Substitutions in an antibody Fv against a bacteriocin immunity protein

The target, a bacterial bacteriocin immunity protein: MTKKEEAIKQVNDLLQQLYESLDNTKAKEAVQLTYNQINKPYKPSQKYKEIPEAIDLLKKDFSKLSLSKENRLTRSQEEIMYKLTKLTRQIFQKGFDGIMYANIWFS

The starting Fv: VH: EVQLVQSGAEVKKPGSSVKVSCKASGYNFLVSAIHWVRQAPGQGLEWIGEIWPVKDETKYNQKFKDRATLTVDKSTSTAYMELSSLRSEDTAVYYCARTVEVLFIEAFAVWGQGTLVTVSS VL: DIQMTQSPSSVSASVGDRVTITCKASQSIGKDLAWYQQKPGKSPKLLIYKASILHSGVPSRFSDSGSGTDFTLTISSLQPEDFATYFCQQYKEYPFTFGGGTKVEIK

Here is the predicted structure of the unmutated complex.
């Protein structure tokens, strides 16, 4: 498995764990939307590129549900979100490092 | 209650097109893909394709790729399947369906009532 | 495309009989298999998914076994409402494909 495929698998495993632990309908729907955004594209490279935006939207959806008092994550669910966020930072950082190198040479 | 309600039966001539509607209710239309499956009289089931409403992401069975078009209207929570260049062998009941609410499972838990499309000269 | 082969094409049985239907995939599908019941003029009803999990509201007399290529649906004690046609479906890969069906009839 390539590094991109490994990242996709790690994200999907975490999303499945999160989904199975939730009992709120809107929270489950948010995770399903995140899963579809990442996984409906055909190519692994396309799936990989979707991960940062999809997880960011999931965080925003959970924040909205917390503010409306419809759902509050447990500590174990928050740990899953932390792991997802950490993976998106690693993905974003690699893309950012590539952009930074290019910008240094052209700016 | 989760429901998929389809448009009524149609009689079509060879060479024409048909567009079947599927109105969803009782759940968030954007969350799940809508699938289309057909069944010729006395025959088994055949998957036509799927559409995920958020990005209009479609997948087609290669058999239908050149003749089938799947669309959605998000404002009315309605999916559409259009089949062009109709032939007598396209005579079938056309179903829309939605998967069970479990990640990684593409088993169809909710089905429309079916739409009979008859193609005859 | 993955071919799904069902056998037998029909079964004549009496109330109380144990009925077994087999489904064979042309290549491994793991456990990505579902079973459906269909009565004349009606939409299919989901019975079992993931080659083991009973869908909500399905009686416990329905069970499934198998993994990979060979799968079996069993009705442990046939009831009058079980006379119908049964289909298997793989969802391992696109296009999703169905078995040809098994009609369970009154003897």
């Amino acid at each position: 498995m390539t590094k991109k495929e490994e990242a996709i698998k790690q994200v999907n495993d975490l999303l499945q764990q999160l989904y199975e632990s939730l009992d709120n309908t809107k929270a489950k729907e948010a995770v399903q939307l995140t899963y579809n955004q990442i996984n409906k594209p055909y190519k692994p490279s396309q799936k990989y590129k979707e991960i940062p935006e999809a997880i960011d939207l999931l965080k925003k959806d959970f924040s909205k549900l917390s503010l409306s008092k419809e759902n509050r994550l447990t500590r174990s669910q928050e740990e899953i979100m932390y792991k997802l966020t950490k993976l998106t930072r690693q993905i974003f950082q690699k893309g950012f490092d590539g952009i930074m190198y290019a910008n240094i040479w052209f700016s | 209650e989760v429901q998929l309600v389809q448009s009524g039966a149609e009689v079509k001539k060879p060479g024409s097109s048909v567009k079947v509607s599927c109105k969803a209710s009782g759940y968030n239309f954007l969350v799940s893909a809508i699938h289309w499956v057909r069944q010729a009289p006395g025959q088994g089931l055949e998957w036509i394709g799927e559409i995920w409403p958020v990005k209009d992401e479609t997948k087609y069975n290669q058999k239908f790729k050149d003749r089938a078009t799947l669309t959605v209207d998000k404002s009315t929570s309605t999916a559409y399947m259009e089949l062009s260049s109709l032939r007598s062998e396209d005579t079938a009941v056309y179903y829309c369906a939605r998967t069970v609410e479990v990640l990684f499972i593409e088993a169809f838990a909710v089905w429309g009532q079916g739409t009979l499309v008859t193609v005859s000269s | 495309d993955i071919q799904m082969t069902q056998s037998p094409s029909s079964v004549s049985a009496s109330v109380g009989d144990r009925v077994t239907i087999t489904c064979k995939a042309s290549q491994s599908i793991g456990k990505d298999l579902a079973w459906y019941q269909q009565k004349p003029g009606k939409s299919p009803k989901l019975l079992i998914y993931k080659a083991s999990i009973l869908h909500s509201g399905v009686p416990s007399r329905f069970s499934d076994s198998g993994s990979g290529t060979d799968f079996t649906l069993t009705i442990s004690s046939l009831q009058p409402e079980d006379f119908a046609t049964y289909f298997c479906q793989q969802y391992k890969e696109y296009p999703f494909t169905f078995g040809g069906g098994t009609k369970v009839e009154i003897k």

The prefixes H: and L: denote the heavy and light chains, and unprefixed residues belong to the target. Numbering is sequential along each chain. Every structure and every effect on binding described here was computed, and none was measured.

The site was mostly helical and centred on the target stretch from Glu29 to Tyr42. In the starting model, CDR-H1 lay near Glu29 and Gln32, CDR-H2 covered Leu33, Gln37 and Lys40, and CDR-H3 reached Tyr19 and Tyr35. H:Glu50 and H:Glu106 formed salt bridges with Lys40. Each mutant was made from, and compared with, the best design so far, called the parent sequence.

The first mutant had tyrosine in place of H:Ser32, which grazed Asn36, and isoleucine in place of H:Glu57, which lay against Lys40. The predicted effect was much stronger binding, and this became the parent sequence. H:Tyr32 rested on Gln32, while H:Ile57 met both Lys40 and Pro41. Either could have helped, the ring by filling space beyond serine's reach, the isoleucine by offering a nonpolar surface to the proline and the lysine's carbon chain.

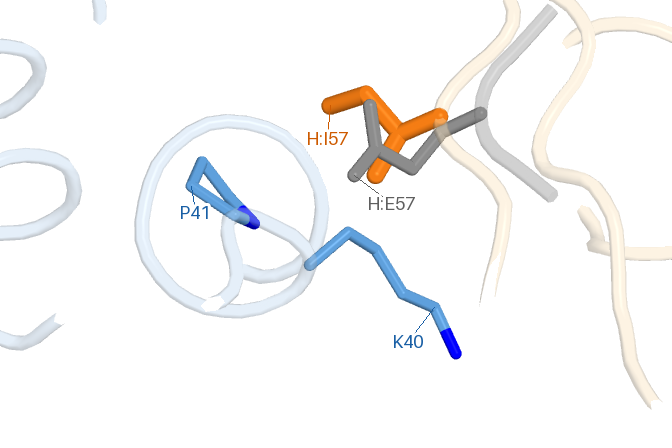
Isoleucine in place of H:Glu57 beside Lys40 and Pro41, with the old side chain gray, the new one orange and target residues blue. Throughout, dashed lines are the polar contacts of just the one model drawn; a bond that most other predictions lack is treated as absent in the text.

The second mutant had lysine in place of H:Val31 and tryptophan in place of H:Glu106. The valine touched Glu29, Gln32 and Leu33, and the glutamate paired with Lys40. Against the target, this mutant was predicted to perform far worse than the parent sequence. It could not be placed reliably, so crowding at H:31 and loss of the salt bridge were only possible causes.

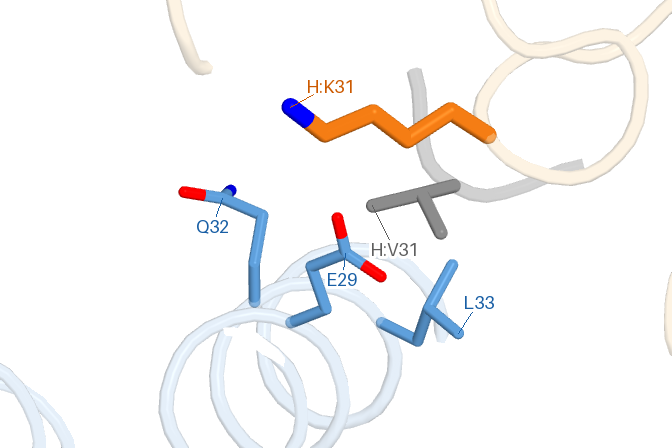
Lysine in place of H:Val31, with Glu29, Gln32 and Leu33.

Next came glutamine in place of H:Val54, which skimmed Leu33, and phenylalanine in place of H:Leu103, which sat among Leu15, Gln16, Tyr19, Gln32 and Tyr35. So altered, the Fv was predicted to bind more loosely. H:Gln54 settled against Leu33 and H:Phe103 kept the leucine's neighbours, so the contacts did not explain the decline.

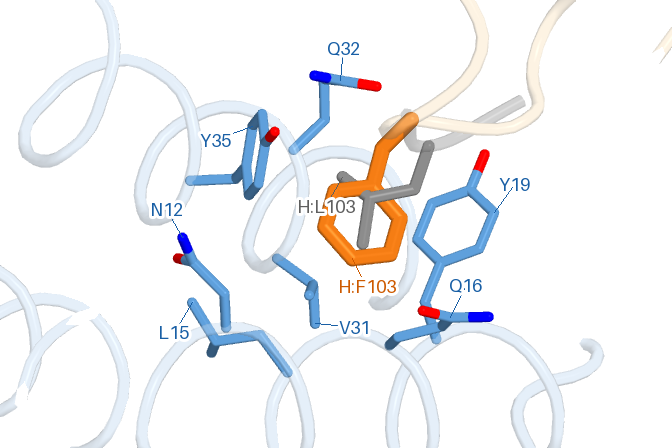
Phenylalanine in place of H:Leu103, among Leu15, Tyr19, Gln32 and Tyr35.

The fourth mutant carried asparagine in place of H:Trp52, histidine in place of H:Leu103 and tyrosine in place of H:Phe104. The tryptophan spanned Leu33, Asn36, Gln37 and Lys40, the leucine occupied the pocket by Tyr19 and Tyr35, and the phenylalanine touched Asn12, Gln16 and Tyr35. With these substitutions, modelled engagement of the target was far worse. No dependable arrangement emerged, perhaps because too much hydrophobic surface had turned polar.

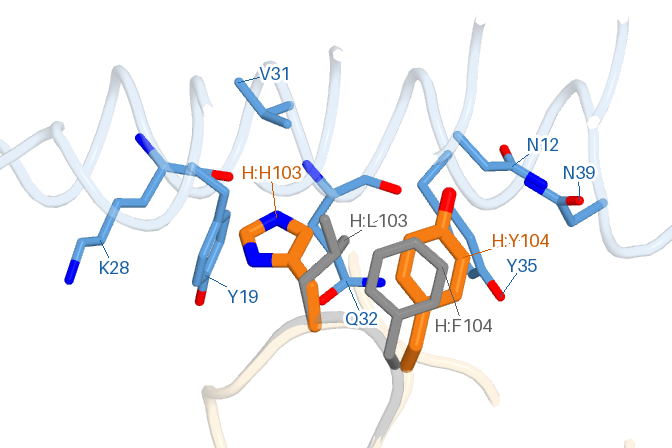
Histidine in place of H:Leu103 and tyrosine in place of H:Phe104, overlaid on the parent's pose near Asn12, Tyr19 and Tyr35.

Tyrosine in place of H:Val54, at the edge of Leu33, was then paired with aspartate in place of H:Phe104, which lay on Asn12, Gln16 and Tyr35. Predicted binding improved, and both substitutions entered the parent sequence. H:Tyr54 leaned on Leu33, H:Asp104 kept only Tyr35, and H:Leu103 gained target Val31, although H:Val31 lost Leu33. A ring over Leu33 or a better seated H:Leu103 may have accounted for the gain.

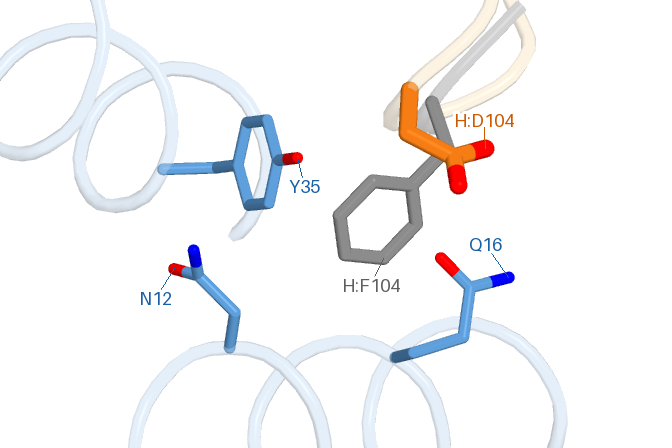
Aspartate in place of H:Phe104, with Asn12, Gln16 and Tyr35.

The sixth mutant had arginine in place of H:Tyr54, over Leu33, and phenylalanine in place of H:Leu103, which filled its pocket and made a backbone hydrogen bond to Gln32. The expected effect was much weaker binding. H:Arg54 still met Leu33, but H:Phe103 lost target Val31 and Gln32, hydrogen bond included. The ring may have been too bulky for the pocket, though the arginine could also have contributed.

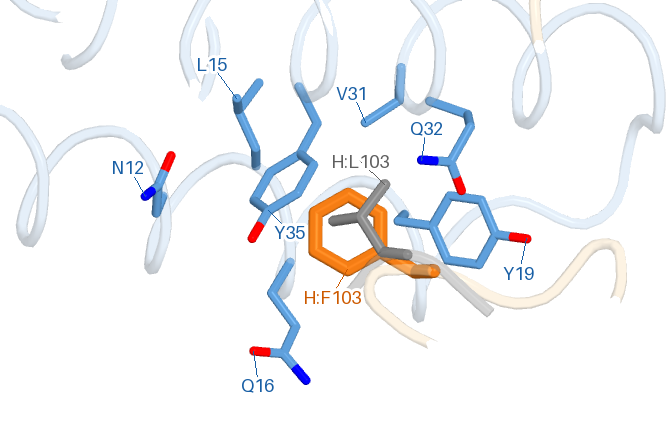
Phenylalanine in place of H:Leu103, with target Tyr19, Val31, Gln32 and Tyr35.

The seventh combined tyrosine in place of H:Trp52, which covered Leu33, Asn36, Gln37 and Lys40, with alanine in place of H:Val100, which had no lasting target contact. Its computed performance fell far below that of the parent sequence. H:Tyr52 hydrogen-bonded to Asn36 but gave up the other contacts, and H:Lys55 lost a salt bridge with Glu53. The hydroxyl may have drawn the ring out of position, or the alanine may have left CDR-H3 less well supported.

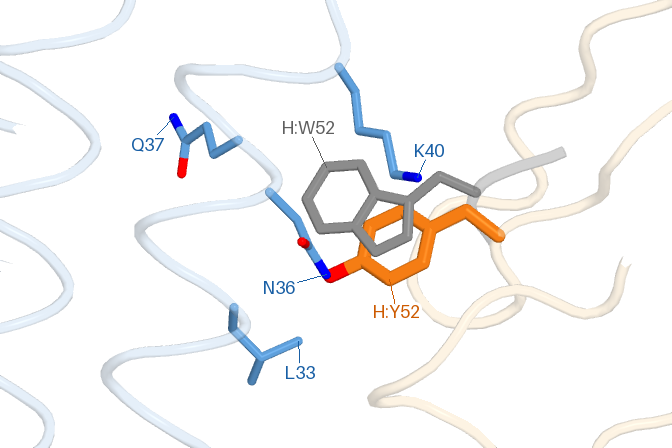
Tyrosine in place of H:Trp52, with Leu33, Asn36, Gln37 and Lys40.

Leucine in place of H:Tyr32 was tried with tyrosine in place of H:Leu103. Both old residues touched Gln32, the latter from within its pocket. With this pair, the target was predicted to be engaged far less well. The complex was too uncertain to read, but a large, hydroxyl-tipped ring plausibly fitted the pocket poorly, and the cover over Gln32 may also have suffered.

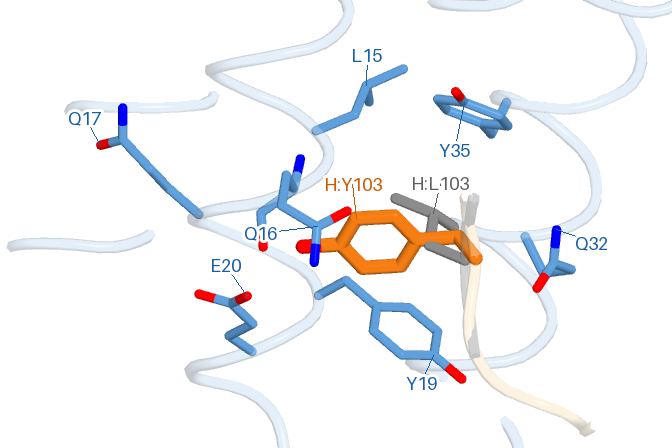
Tyrosine in place of H:Leu103, overlaid on the parent's pose near Leu15, Gln16, Tyr19 and Tyr35.

The ninth mutant had lysine in place of H:Val31, which touched Gln32 and made a backbone hydrogen bond to Asn36, and phenylalanine in place of H:Ile57, which lay on Lys40 and Pro41. Predicted binding worsened sharply, with no trustworthy placement. Either larger side chain might have lacked room.

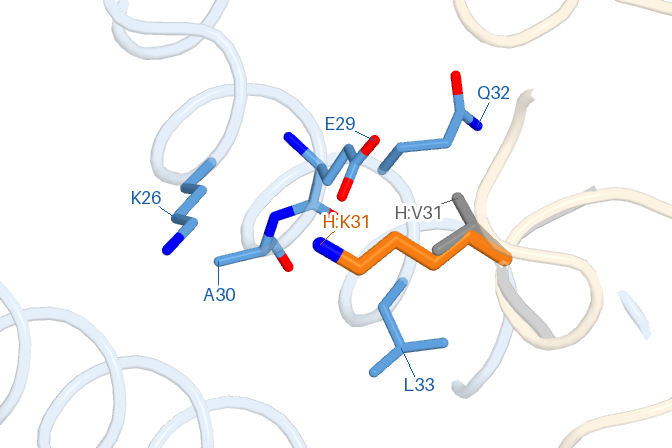
Lysine in place of H:Val31, overlaid on the parent's pose near Glu29, Gln32 and Leu33.

The tenth had phenylalanine in place of H:Trp52, on the surface from Leu33 to Lys40, and tyrosine in place of H:Leu103, beside Tyr19 and Tyr35. The computed effect was much weaker binding, and the new contacts could not be established. Tyrosine at H:103 had appeared in another poor mutant, which made it the likelier cause without isolating it.

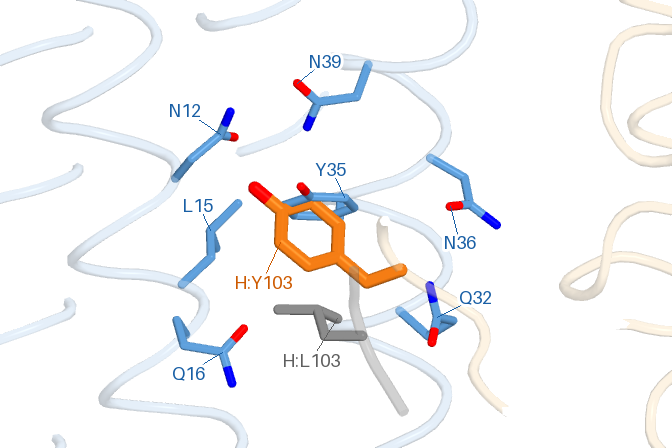
Tyrosine in place of H:Leu103, overlaid on the parent's pose near Leu15, Gln32 and Tyr35.

Next, asparagine in place of H:Glu101, which made a backbone hydrogen bond to Tyr19, accompanied glycine in place of H:Asp104, which rested on Tyr35. This mutant was predicted to perform about on par with the parent sequence, which was retained. H:Asn101 kept the hydrogen bond, H:Gly104 only brushed Tyr35, and H:Leu103 lost target Val31. Neither acidic side chain seemed essential, as might be expected at H:101, where the bond used the backbone.

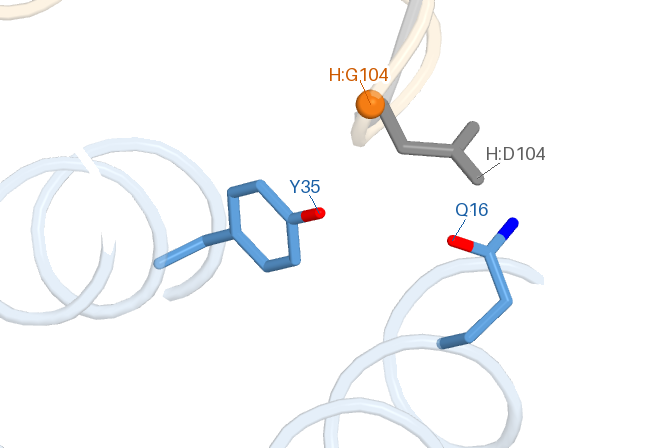
Glycine in place of H:Asp104, with Gln16 and Tyr35.

The twelfth mutant had arginine in place of H:Val31, next to Gln32, glutamine in place of H:Glu50, a salt-bridge partner of Lys40, and serine in place of the pocket residue H:Leu103. Modelled engagement was far poorer than with the parent sequence. No credible complex resulted, leaving crowding, lost charge pairing and an underfilled pocket all as candidate reasons.

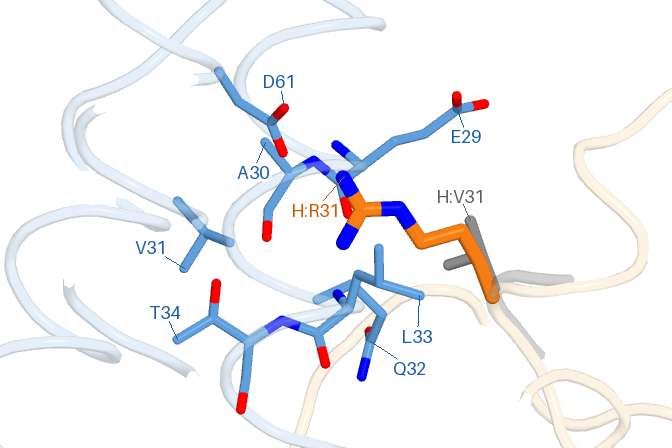
Arginine in place of H:Val31, overlaid on the parent's pose near Glu29, Leu33 and Asp61.

The thirteenth had valine in place of H:Trp52, which stretched from Leu33 to Lys40, and tyrosine in place of H:Lys55, which touched Gln37 and formed salt bridges with target Glu50 and Glu53. Computed binding worsened greatly, and the geometry was unresolved. Valine probably could not cover what a ring had, and tyrosine offered no charge to the acidic pair.

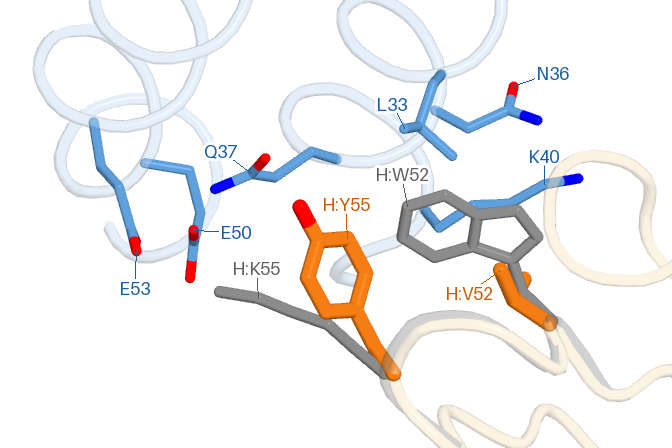
Tyrosine in place of H:Lys55 and valine in place of H:Trp52, with target Gln37, Lys40, Glu50 and Glu53.

The fourteenth carried histidine in place of H:Asn28, glycine in place of H:Tyr32 and leucine in place of H:Ile57. The asparagine grazed Glu29, the tyrosine lay on Gln32, and the isoleucine met Lys40 and Pro41. The predicted effect was weaker binding. H:His28 stayed marginal, H:Gly32 left Gln32 and scarcely reached Asn36, and H:Leu57 kept only Lys40. Lost packing on Gln32, Pro41 or both was the likely cost.

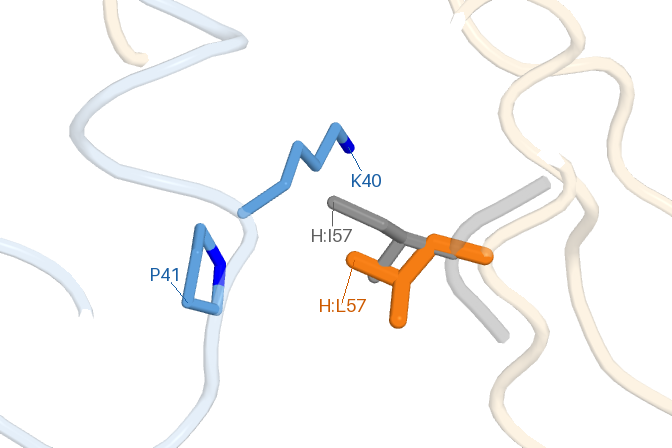
Leucine in place of H:Ile57, with Lys40 and Pro41.

Serine in place of H:Ala33, at the fringe of Lys40, came with methionine in place of H:Lys59, which hydrogen-bonded to the Lys40 backbone and lay along Tyr42. Predicted performance roughly matched the parent sequence, and neither substitution was kept. H:Ser33 gained a hydrogen bond to Lys40, H:Met59 retained only Tyr42, and H:Val31 regained Leu33. The gains and the loss may have cancelled.

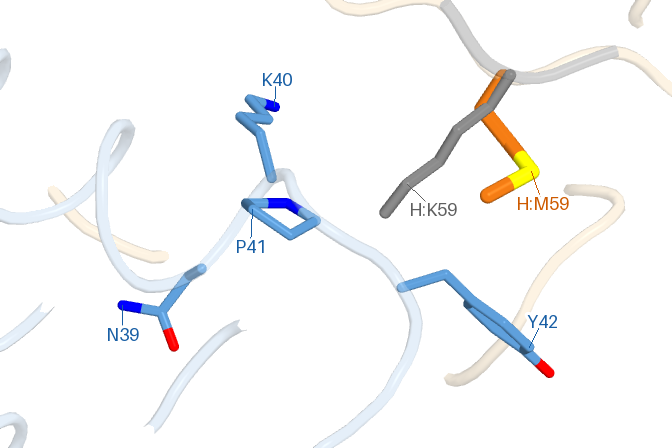
Methionine in place of H:Lys59, with Lys40, Pro41 and Tyr42.

The sixteenth mutant had valine in place of H:Leu30, which hardly reached Leu33, and histidine in place of H:Leu103, in the pocket by Leu15 and Tyr35. This Fv was expected to bind far more loosely. Its position was uncertain, but a polar ring in a largely nonpolar pocket was a plausible cause, as was a change in the shape of CDR-H1.

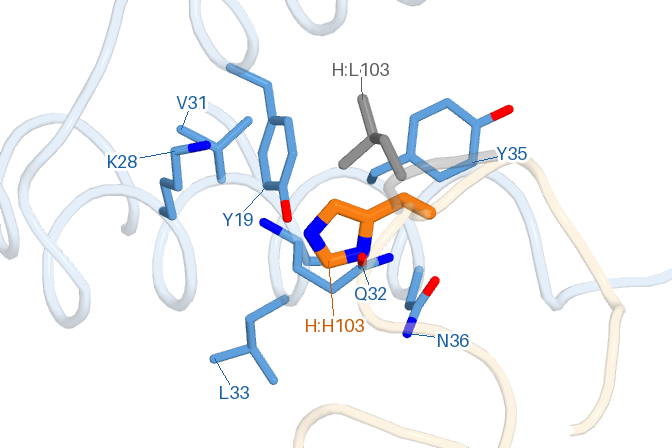
Histidine in place of H:Leu103, overlaid on the parent's pose near Tyr19, Gln32 and Tyr35.

The seventeenth had arginine in place of H:Asn28, which skimmed Glu29, phenylalanine in place of H:Trp52, which covered Leu33, Asn36, Gln37 and Lys40, and glycine in place of H:Asp104, on Tyr35. With these, the target was predicted to be engaged better, and the mutant became the parent sequence. H:Arg28 made a salt bridge with Asp61 and a backbone hydrogen bond to Glu29. H:Phe52 kept all the tryptophan's neighbours, while H:Gly104 only grazed Tyr35. H:Val31 also gained Leu33, and H:Tyr54 gained Gln37. The new charge pair and the closer packing were both possible reasons.

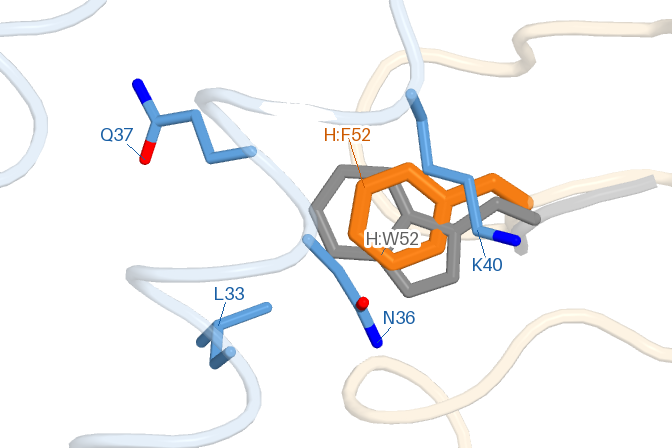
Phenylalanine in place of H:Trp52, with Leu33, Asn36, Gln37 and Lys40.

The eighteenth had glycine in place of H:Arg28, the partner of Asp61, arginine in place of H:Ala33, close to Lys40, and histidine in place of H:Phe52, which spanned Leu33 to Lys40. Predicted binding worsened markedly, and the model gave no firm orientation. Possible causes were the missing salt bridge, a bulky positive residue beside Lys40 and a more polar ring.

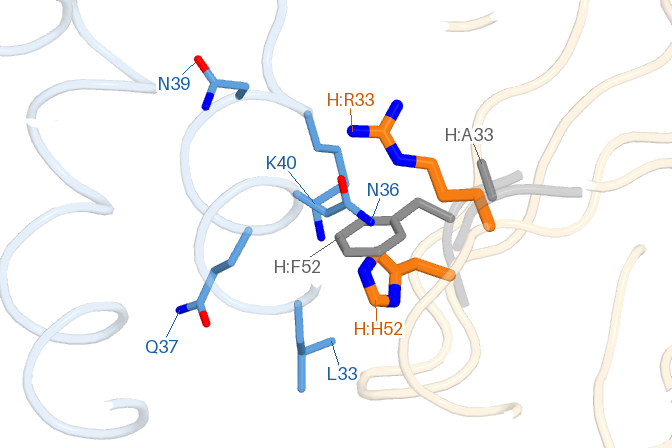
Histidine in place of H:Phe52 and arginine in place of H:Ala33, with Leu33, Asn36, Gln37 and Lys40.

The best design overall was the seventeenth mutant: VH: EVQLVQSGAEVKKPGSSVKVSCKASGYRFLVYAIHWVRQAPGQGLEWIGEIFPYKDITKYNQKFKDRATLTVDKSTSTAYMELSSLRSEDTAVYYCARTVEVLGIEAFAVWGQGTLVTVSS VL: DIQMTQSPSSVSASVGDRVTITCKASQSIGKDLAWYQQKPGKSPKLLIYKASILHSGVPSRFSDSGSGTDFTLTISSLQPEDFATYFCQQYKEYPFTFGGGTKVEIK

It differed from the start by H:Arg28, H:Tyr32, H:Phe52, H:Tyr54, H:Ile57 and H:Gly104. Its predicted binding was far better, and its interface was modelled with confidence.

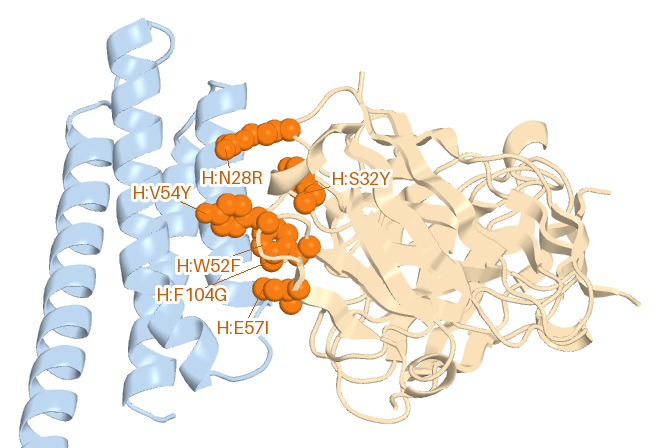
The whole final complex, with the target pale blue, the binder pale orange and the side chains that differ from the start as orange spheres.

The predictions favored a heavy-chain interface with a nonpolar centre and complementary charges around it, although no substitution was tested alone. At the centre they favored leucine at H:103, among target Leu15, Tyr19, Val31 and Tyr35, and phenylalanine or tryptophan at H:52, across Leu33 to Lys40. Around these they favored compact valine at H:31, tyrosines at H:32 and H:54 over Gln32 and Leu33, and isoleucine at H:57 against Pro41. The preferred charges were glutamates at H:50 and H:106 for Lys40, lysine at H:55 for target Glu50 and Glu53, and arginine at H:28 for Asp61. H:59, H:101 and H:104 appeared more tolerant. The predictions disfavored every mutant that put a ring or serine at H:103, a long positive side chain at H:31 or H:33, or a small or polar residue at H:52, tyrosine included, as well as every one that replaced a glutamate paired with Lys40.